# Side-chain swaps in a minibinder against a cAMP-binding protein

The target is a cAMP-binding protein from *Lutibaculum baratangense*.

Target sequence: MELERGRQLFGDGDGMAHAYFPHDCVVSLVSVMHDGRSVEMNGIGREGFIDPALALRAVQPLGRYLVQLPGTAWRIEVERLNETMAISPALRAHLMCYTEVFLRQSLQLVACSALHPVEARICRWILTTRDRLARPECPVTQDVIGEVLGVQRSTVSLAVRNLQAAGLIGTRRGAIEILEPDGLFDSACECYSIIRRHFEERLPGTYG

Starting minibinder sequence: GDEEDLEEAIEAVRALIEIIIKLLELLDEDDDDDEEFKEEMKRELYRILRMAIQILKNLKKVVKRRRAQ

All structures and binding outcomes described here are computed predictions, not measurements.

## 1. E44L

The starting design is the first template, meaning the best design so far, on which each variant is built. Its Glu44, in helix 2, lies against the like-charged target Glu100 and forms a salt bridge with target Arg104. Swapping it for leucine is predicted to be damaging, and the template stays. The variant cannot be placed reliably on the target, but this charged patch may prefer a polar partner.

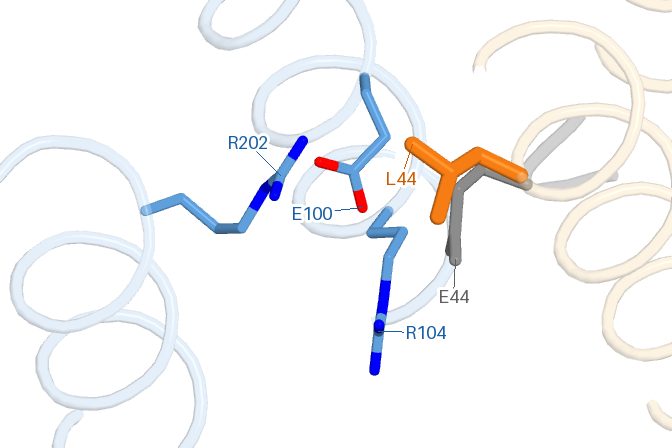
E44L beside target Glu100, Arg104 and Arg202, with the old side chain in gray, the new one in orange and target residues in blue. Throughout, dashed lines are the polar contacts of just the one model drawn; the text counts only contacts that most of the models share.

## 2. E8Q/L45P/R47L

Binder Glu8, in helix 1, pairs with target Arg37. In helix 2, Leu45 grazes target Leu103, and Arg47 sits near the positive charge of target Arg104. The predicted effect is strongly negative, and no dependable binding geometry emerges. Proline lacks the backbone hydrogen-bond donor that a helix needs, so it is a plausible cause, although the swaps are not tested separately.

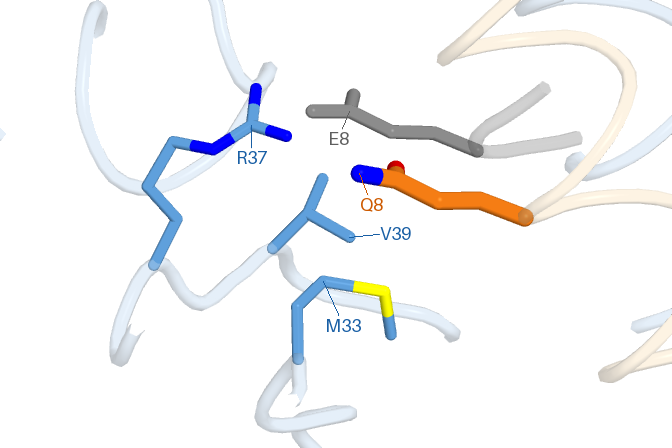
E8Q with target Met33, Arg37 and Val39.

## 3. A15V/L26M/I48F

Binder Ala15 touches target Met41, Leu26 meets target Leu56 and Ala58, and Ile48 rests against target Glu100, Leu103 and Arg104. By the model, the variant is less likely to bind, and its placement is uncertain. All the replacements are hydrophobic, which suggests a problem of size or shape at one or more sites.

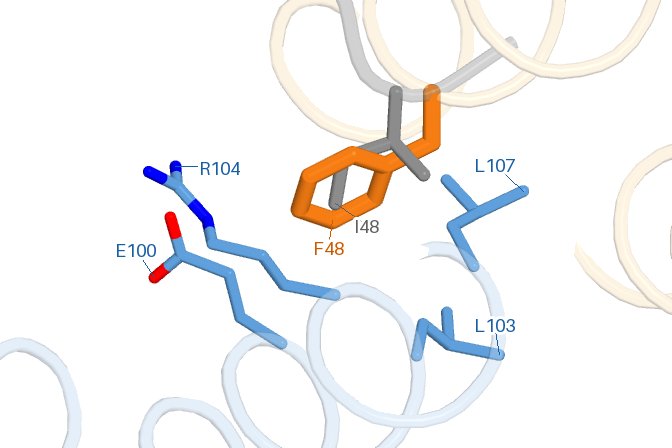
I48F among target Glu100, Leu103, Arg104 and Leu107.

## 4. V13W

Binder Val13, in helix 1, contacts target Val110. Tryptophan here is predicted to be severely damaging. The model gives no trustworthy contacts to examine, but the bulky indole ring may not fit where the binder and target helices meet.

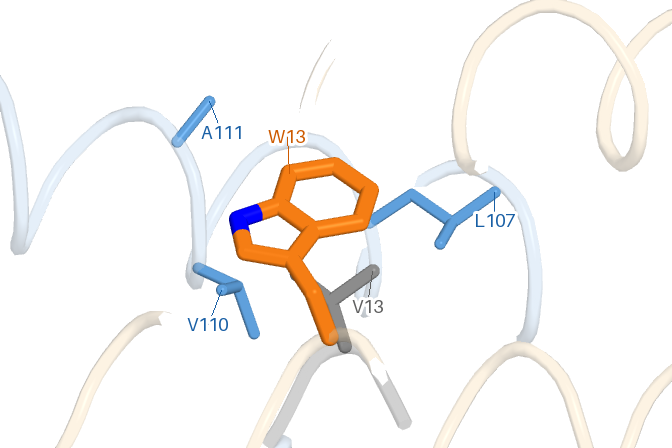
V13W near target Leu107, Val110 and Ala111.

## 5. V13T/L23E/F37S

Binder Val13 touches target Val110, Leu23 nestles among target Ala53, Leu56 and Leu62, and Phe37 covers target Ala93 and Met96. The model finds this variant far less likely to bind and settles on no convincing complex. Each swap makes a hydrophobic contact polar. Burying the charge of Glu23 could be especially costly, though its share of the loss is unknown.

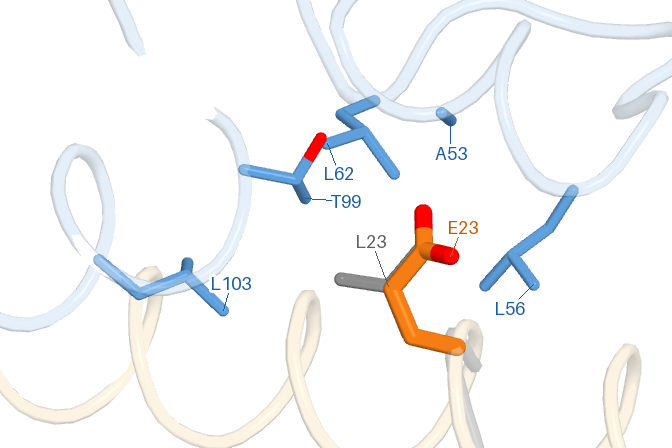
L23E, with the variant superimposed on the template's pose, beside target Ala53, Leu56, Leu62, Thr99 and Leu103.

## 6. I20V

Binder Ile20, in helix 1, only brushes target Leu103. Shortening it to valine is predicted to be tolerated, with no clear gain, so the template is unchanged. Valine keeps the glancing contact, and binder Asp32 now touches target Arg92. The missing carbon probably contributes little to the interface.

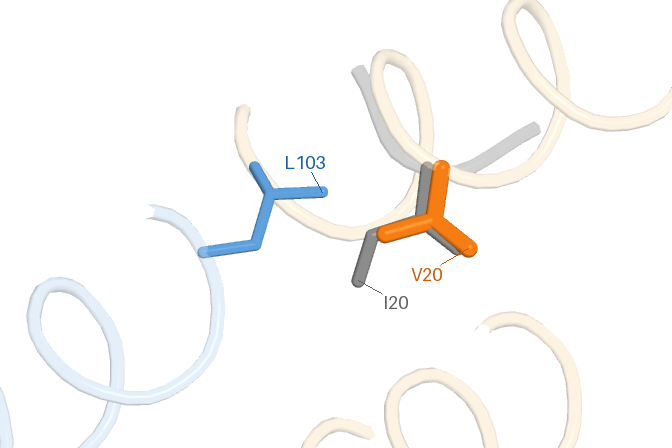
I20V next to target Leu103.

## 7. F37Y/E44H/I55V

These swaps all lie in binder helix 2. Phe37 contacts target Ala93 and Met96, Glu44 meets target Glu100 and Arg104, and Ile55 just reaches target Leu107. The predicted effect is roughly neutral, and the variant is not carried forward.

Tyr37 retains only the Ala93 contact. His44 stays against Glu100 and trades the Arg104 salt bridge for a hydrogen bond to target Arg202, while Val55 settles onto Leu107. Binder Met41 and Met51 gain contacts, but binder Ile48 loses target Leu103. Gains and losses may cancel, so the individual swaps need not be neutral.

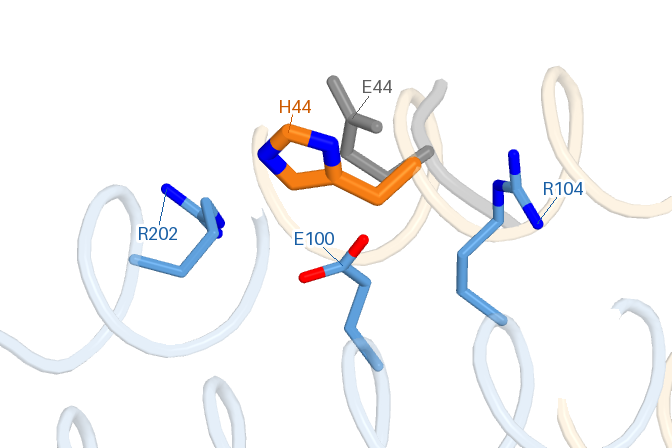
E44H with target Glu100, Arg104 and Arg202.

## 8. A12K

Binder Ala12, in helix 1, touches target Val110. The swap to lysine is predicted to be advantageous, and this variant becomes the template. Lys12 keeps Val110 and also reaches Val39 and Met41 on a target strand, while binder Met51 gains target Leu107. Lysine has a long hydrocarbon stem beneath its charged tip, and that stem probably covers hydrophobic surface beyond alanine's reach.

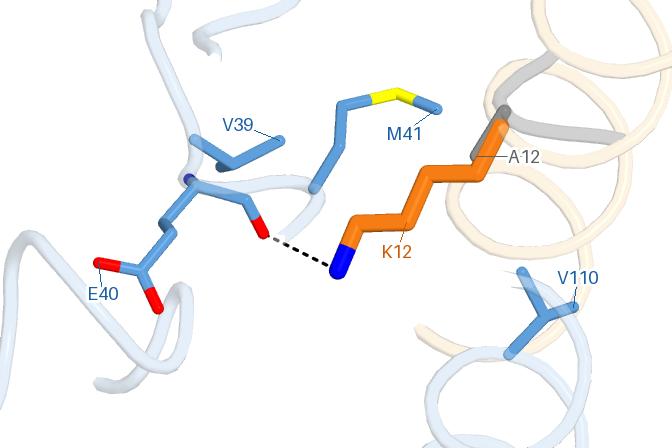
A12K with target Val39, Glu40, Met41 and Val110.

## 9. E11H

The neighboring binder residue, Glu11, leans on target Met33. With histidine in its place, the design is more likely to bind, by the model, and His11 joins Lys12 in the template. It preserves the Met33 contact and adds a hydrogen bond to target Ser31. The imidazole ring seems to suit this strand by offering both a flat face and a polar edge.

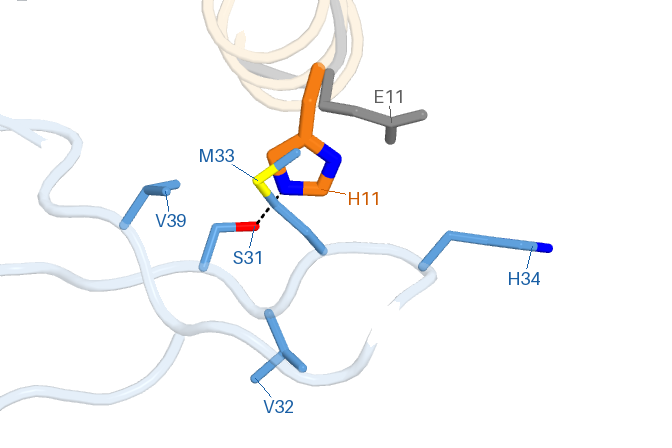
E11H beside target Ser31, Val32, Met33, His34 and Val39.

## 10. L26E

Binder Leu26, late in helix 1, lies against target Leu56 and Ala58. Glutamate has a negative predicted effect and is not kept. It touches Ala58 but not Leu56, and binder Asp30 loses its salt bridge with target Arg92. Binder Leu23 and Met41 pick up hydrophobic contacts, apparently too little to compensate for a charge on this nonpolar patch.

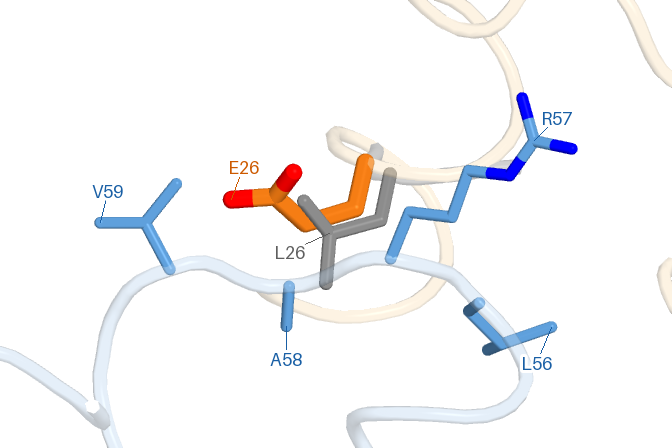
L26E with target Leu56, Arg57, Ala58 and Val59.

## 11. L16R

Binder Leu16, midway along helix 1, sits among target Met41, Ser106 and Leu107. Arginine is predicted to be highly damaging. It keeps those neighbors, reaches target Val110 and hydrogen-bonds to the backbone of target Met41 and Ser106. However, binder Lys12 loses both its contact with target Met41 and the hydrogen bond it makes in the template to the backbone of target Glu40. The cost of burying a charge and disturbing Lys12 probably outweighs the added contacts.

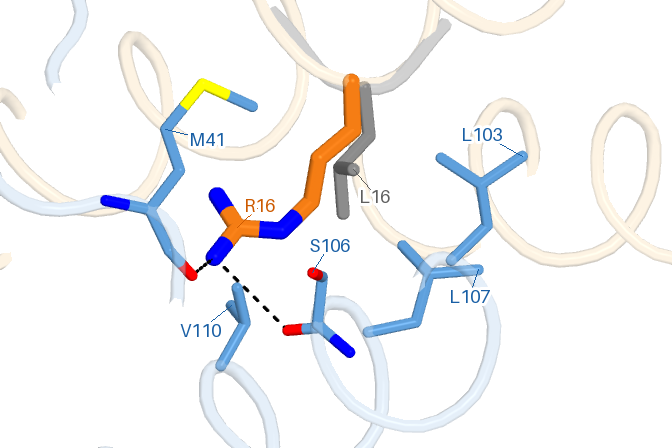
L16R among target Met41, Leu103, Ser106, Leu107 and Val110.

## 12. F37Y

Binder Phe37, which contacts target Ala93 and Met96 early in helix 2, is now swapped for tyrosine alone. The predicted effect is positive, and Tyr37 enters the template. It touches Ala93 but no longer Met96, while binder Met41 gains target Leu56. These contacts do not clearly explain the improvement. In variant 7, the accompanying swaps or the older template may have masked it.

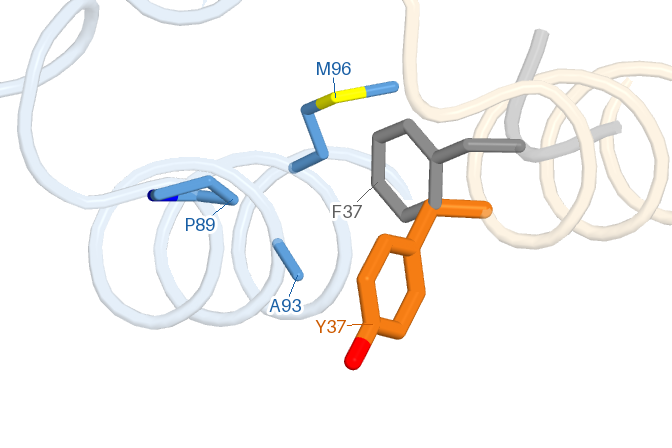
F37Y near target Pro89, Ala93 and Met96.

## 13. I19V

Binder Ile19, in helix 1, rests on Leu62 in a target loop. By the model, valine makes binding much less likely, so isoleucine stays. Val19 still touches Leu62, and binder Met41 gains target Glu100, leaving no obvious cause in the contacts. The shorter side chain may leave a cavity. The same swap is tolerated at position 20, which hardly meets the target, so a conservative swap's cost appears to depend on its location.

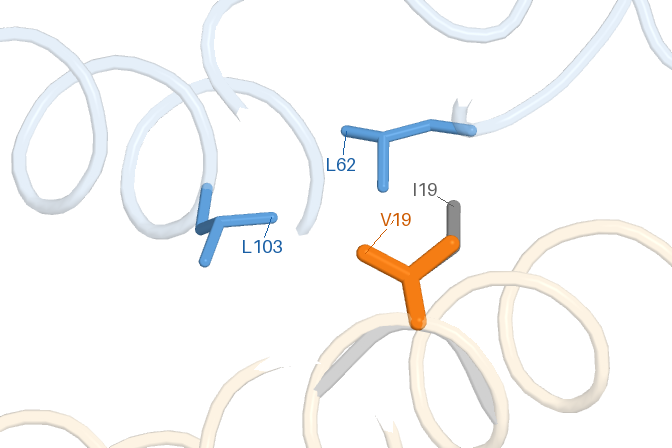
I19V with target Leu62 and Leu103.

## 14. E44L

In the current template, binder Glu44 still lies against target Glu100 but has no salt bridge with target Arg104. Leucine in this setting has a strongly negative predicted effect. Leu44 keeps the Glu100 contact, and binder Leu27 gains target Leu56. However, binder Met41 loses target Leu56 and Thr99, and binder Ala52 loses target Leu107, suggesting that helix 2 shifts.

Because leucine is unfavorable on both templates, a lost salt bridge cannot be the whole explanation. A preference for a polar side chain fits both results, as well as the tolerated variant containing His44.

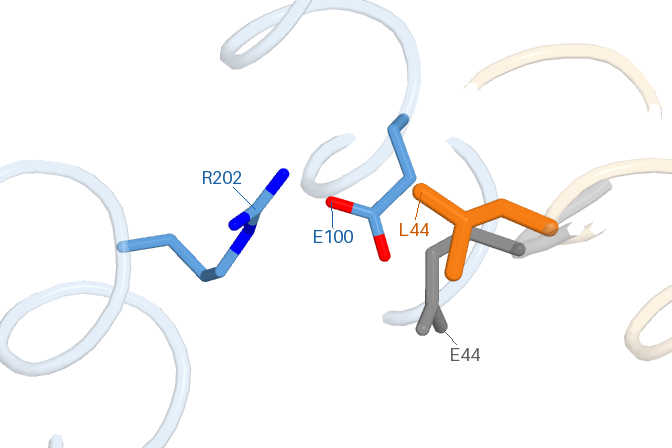
E44L beside target Glu100 and Arg202.

## 15. K22R/D34N/Y37I

Binder Lys22, in helix 1, and Asp34, in the connecting loop, have no lasting contact with the target, while Tyr37 touches target Ala93. The combination is predicted to be advantageous and becomes the template.

Arg22 hydrogen-bonds to the backbone of target Gln60 and Pro61, and Asn34 remains unengaged. Ile37 contacts target Ala93 and Met96, while binder Met41 loses target Leu56. Arginine is well suited to a loop's exposed carbonyls, and isoleucine to a nonpolar helix surface. Either could contribute, but no swap can be credited alone.

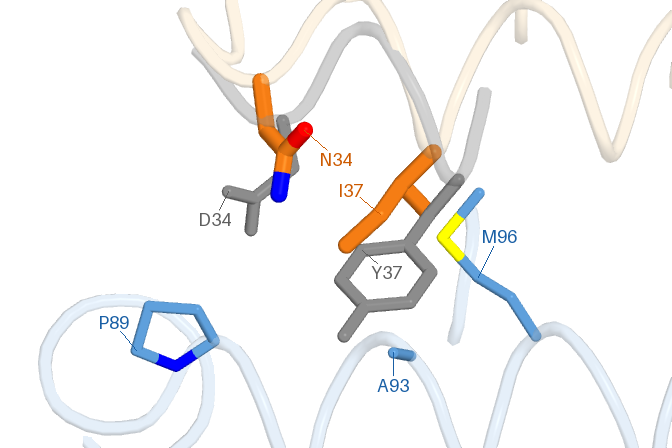
Y37I and D34N with target Pro89, Ala93 and Met96.

## The resulting design and what the predictions favor

The best design overall is variant 15, which carries E11H/A12K/K22R/D34N/F37I relative to the start. By the model, it is far more likely to bind than the starting design, and its interface is predicted with confidence.

Final sequence: GDEEDLEEAIHKVRALIEIIIRLLELLDEDDDDNEEIKEEMKRELYRILRMAIQILKNLKKVVKRRRAQ

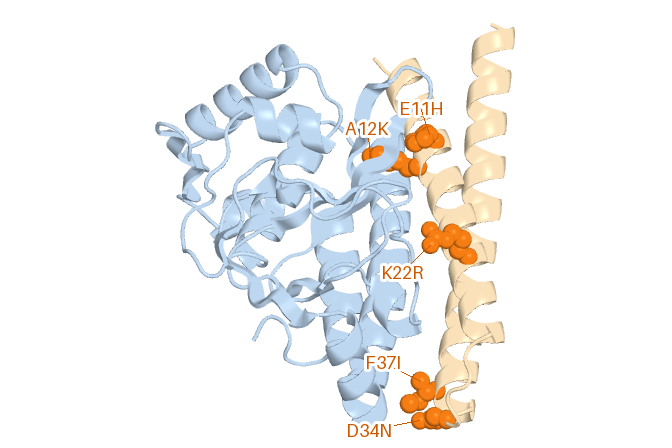
The whole final complex, with the target in pale blue, the binder in pale orange and side chains that differ from the start as orange spheres.

The predictions favor a hydrophobic stripe along binder helix 1. Ala15 and Leu16 meet target Met41, Ile19 meets target Leu62, and Leu23 and Leu26 cover target Leu56. Single swaps support keeping Leu16, Ile19 and Leu26, whereas positions 15 and 23 are tested only in combinations.

Beside this stripe, they favor side chains that reach the target and form hydrogen bonds: histidine at 11 for target Ser31, and lysine at 12 for the strand around target Glu40. Arginine at 22 may serve the same role at the loop containing target Gln60 and Pro61.

On binder helix 2, position 37 appears to suit a sizeable, mostly nonpolar side chain, such as isoleucine or tyrosine, facing target Ala93. Binder Met41, Ile48, Met51, Ala52 and Ile55 extend the hydrophobic contact along the target's helical surface. Position 44 seems best left polar despite the nearby target Glu100, and the binder's loop aspartates 30 to 32 pair with target Arg57 and Arg92.

The predictions disfavor arginine at 16, glutamate at 26, tryptophan at 13, valine at 19 and leucine at 44. Less directly, they argue against proline within helix 2 and against making several hydrophobic contacts polar at once. Overall, they favor a closely fitted nonpolar center, with charges and hydrogen bonds around its rim.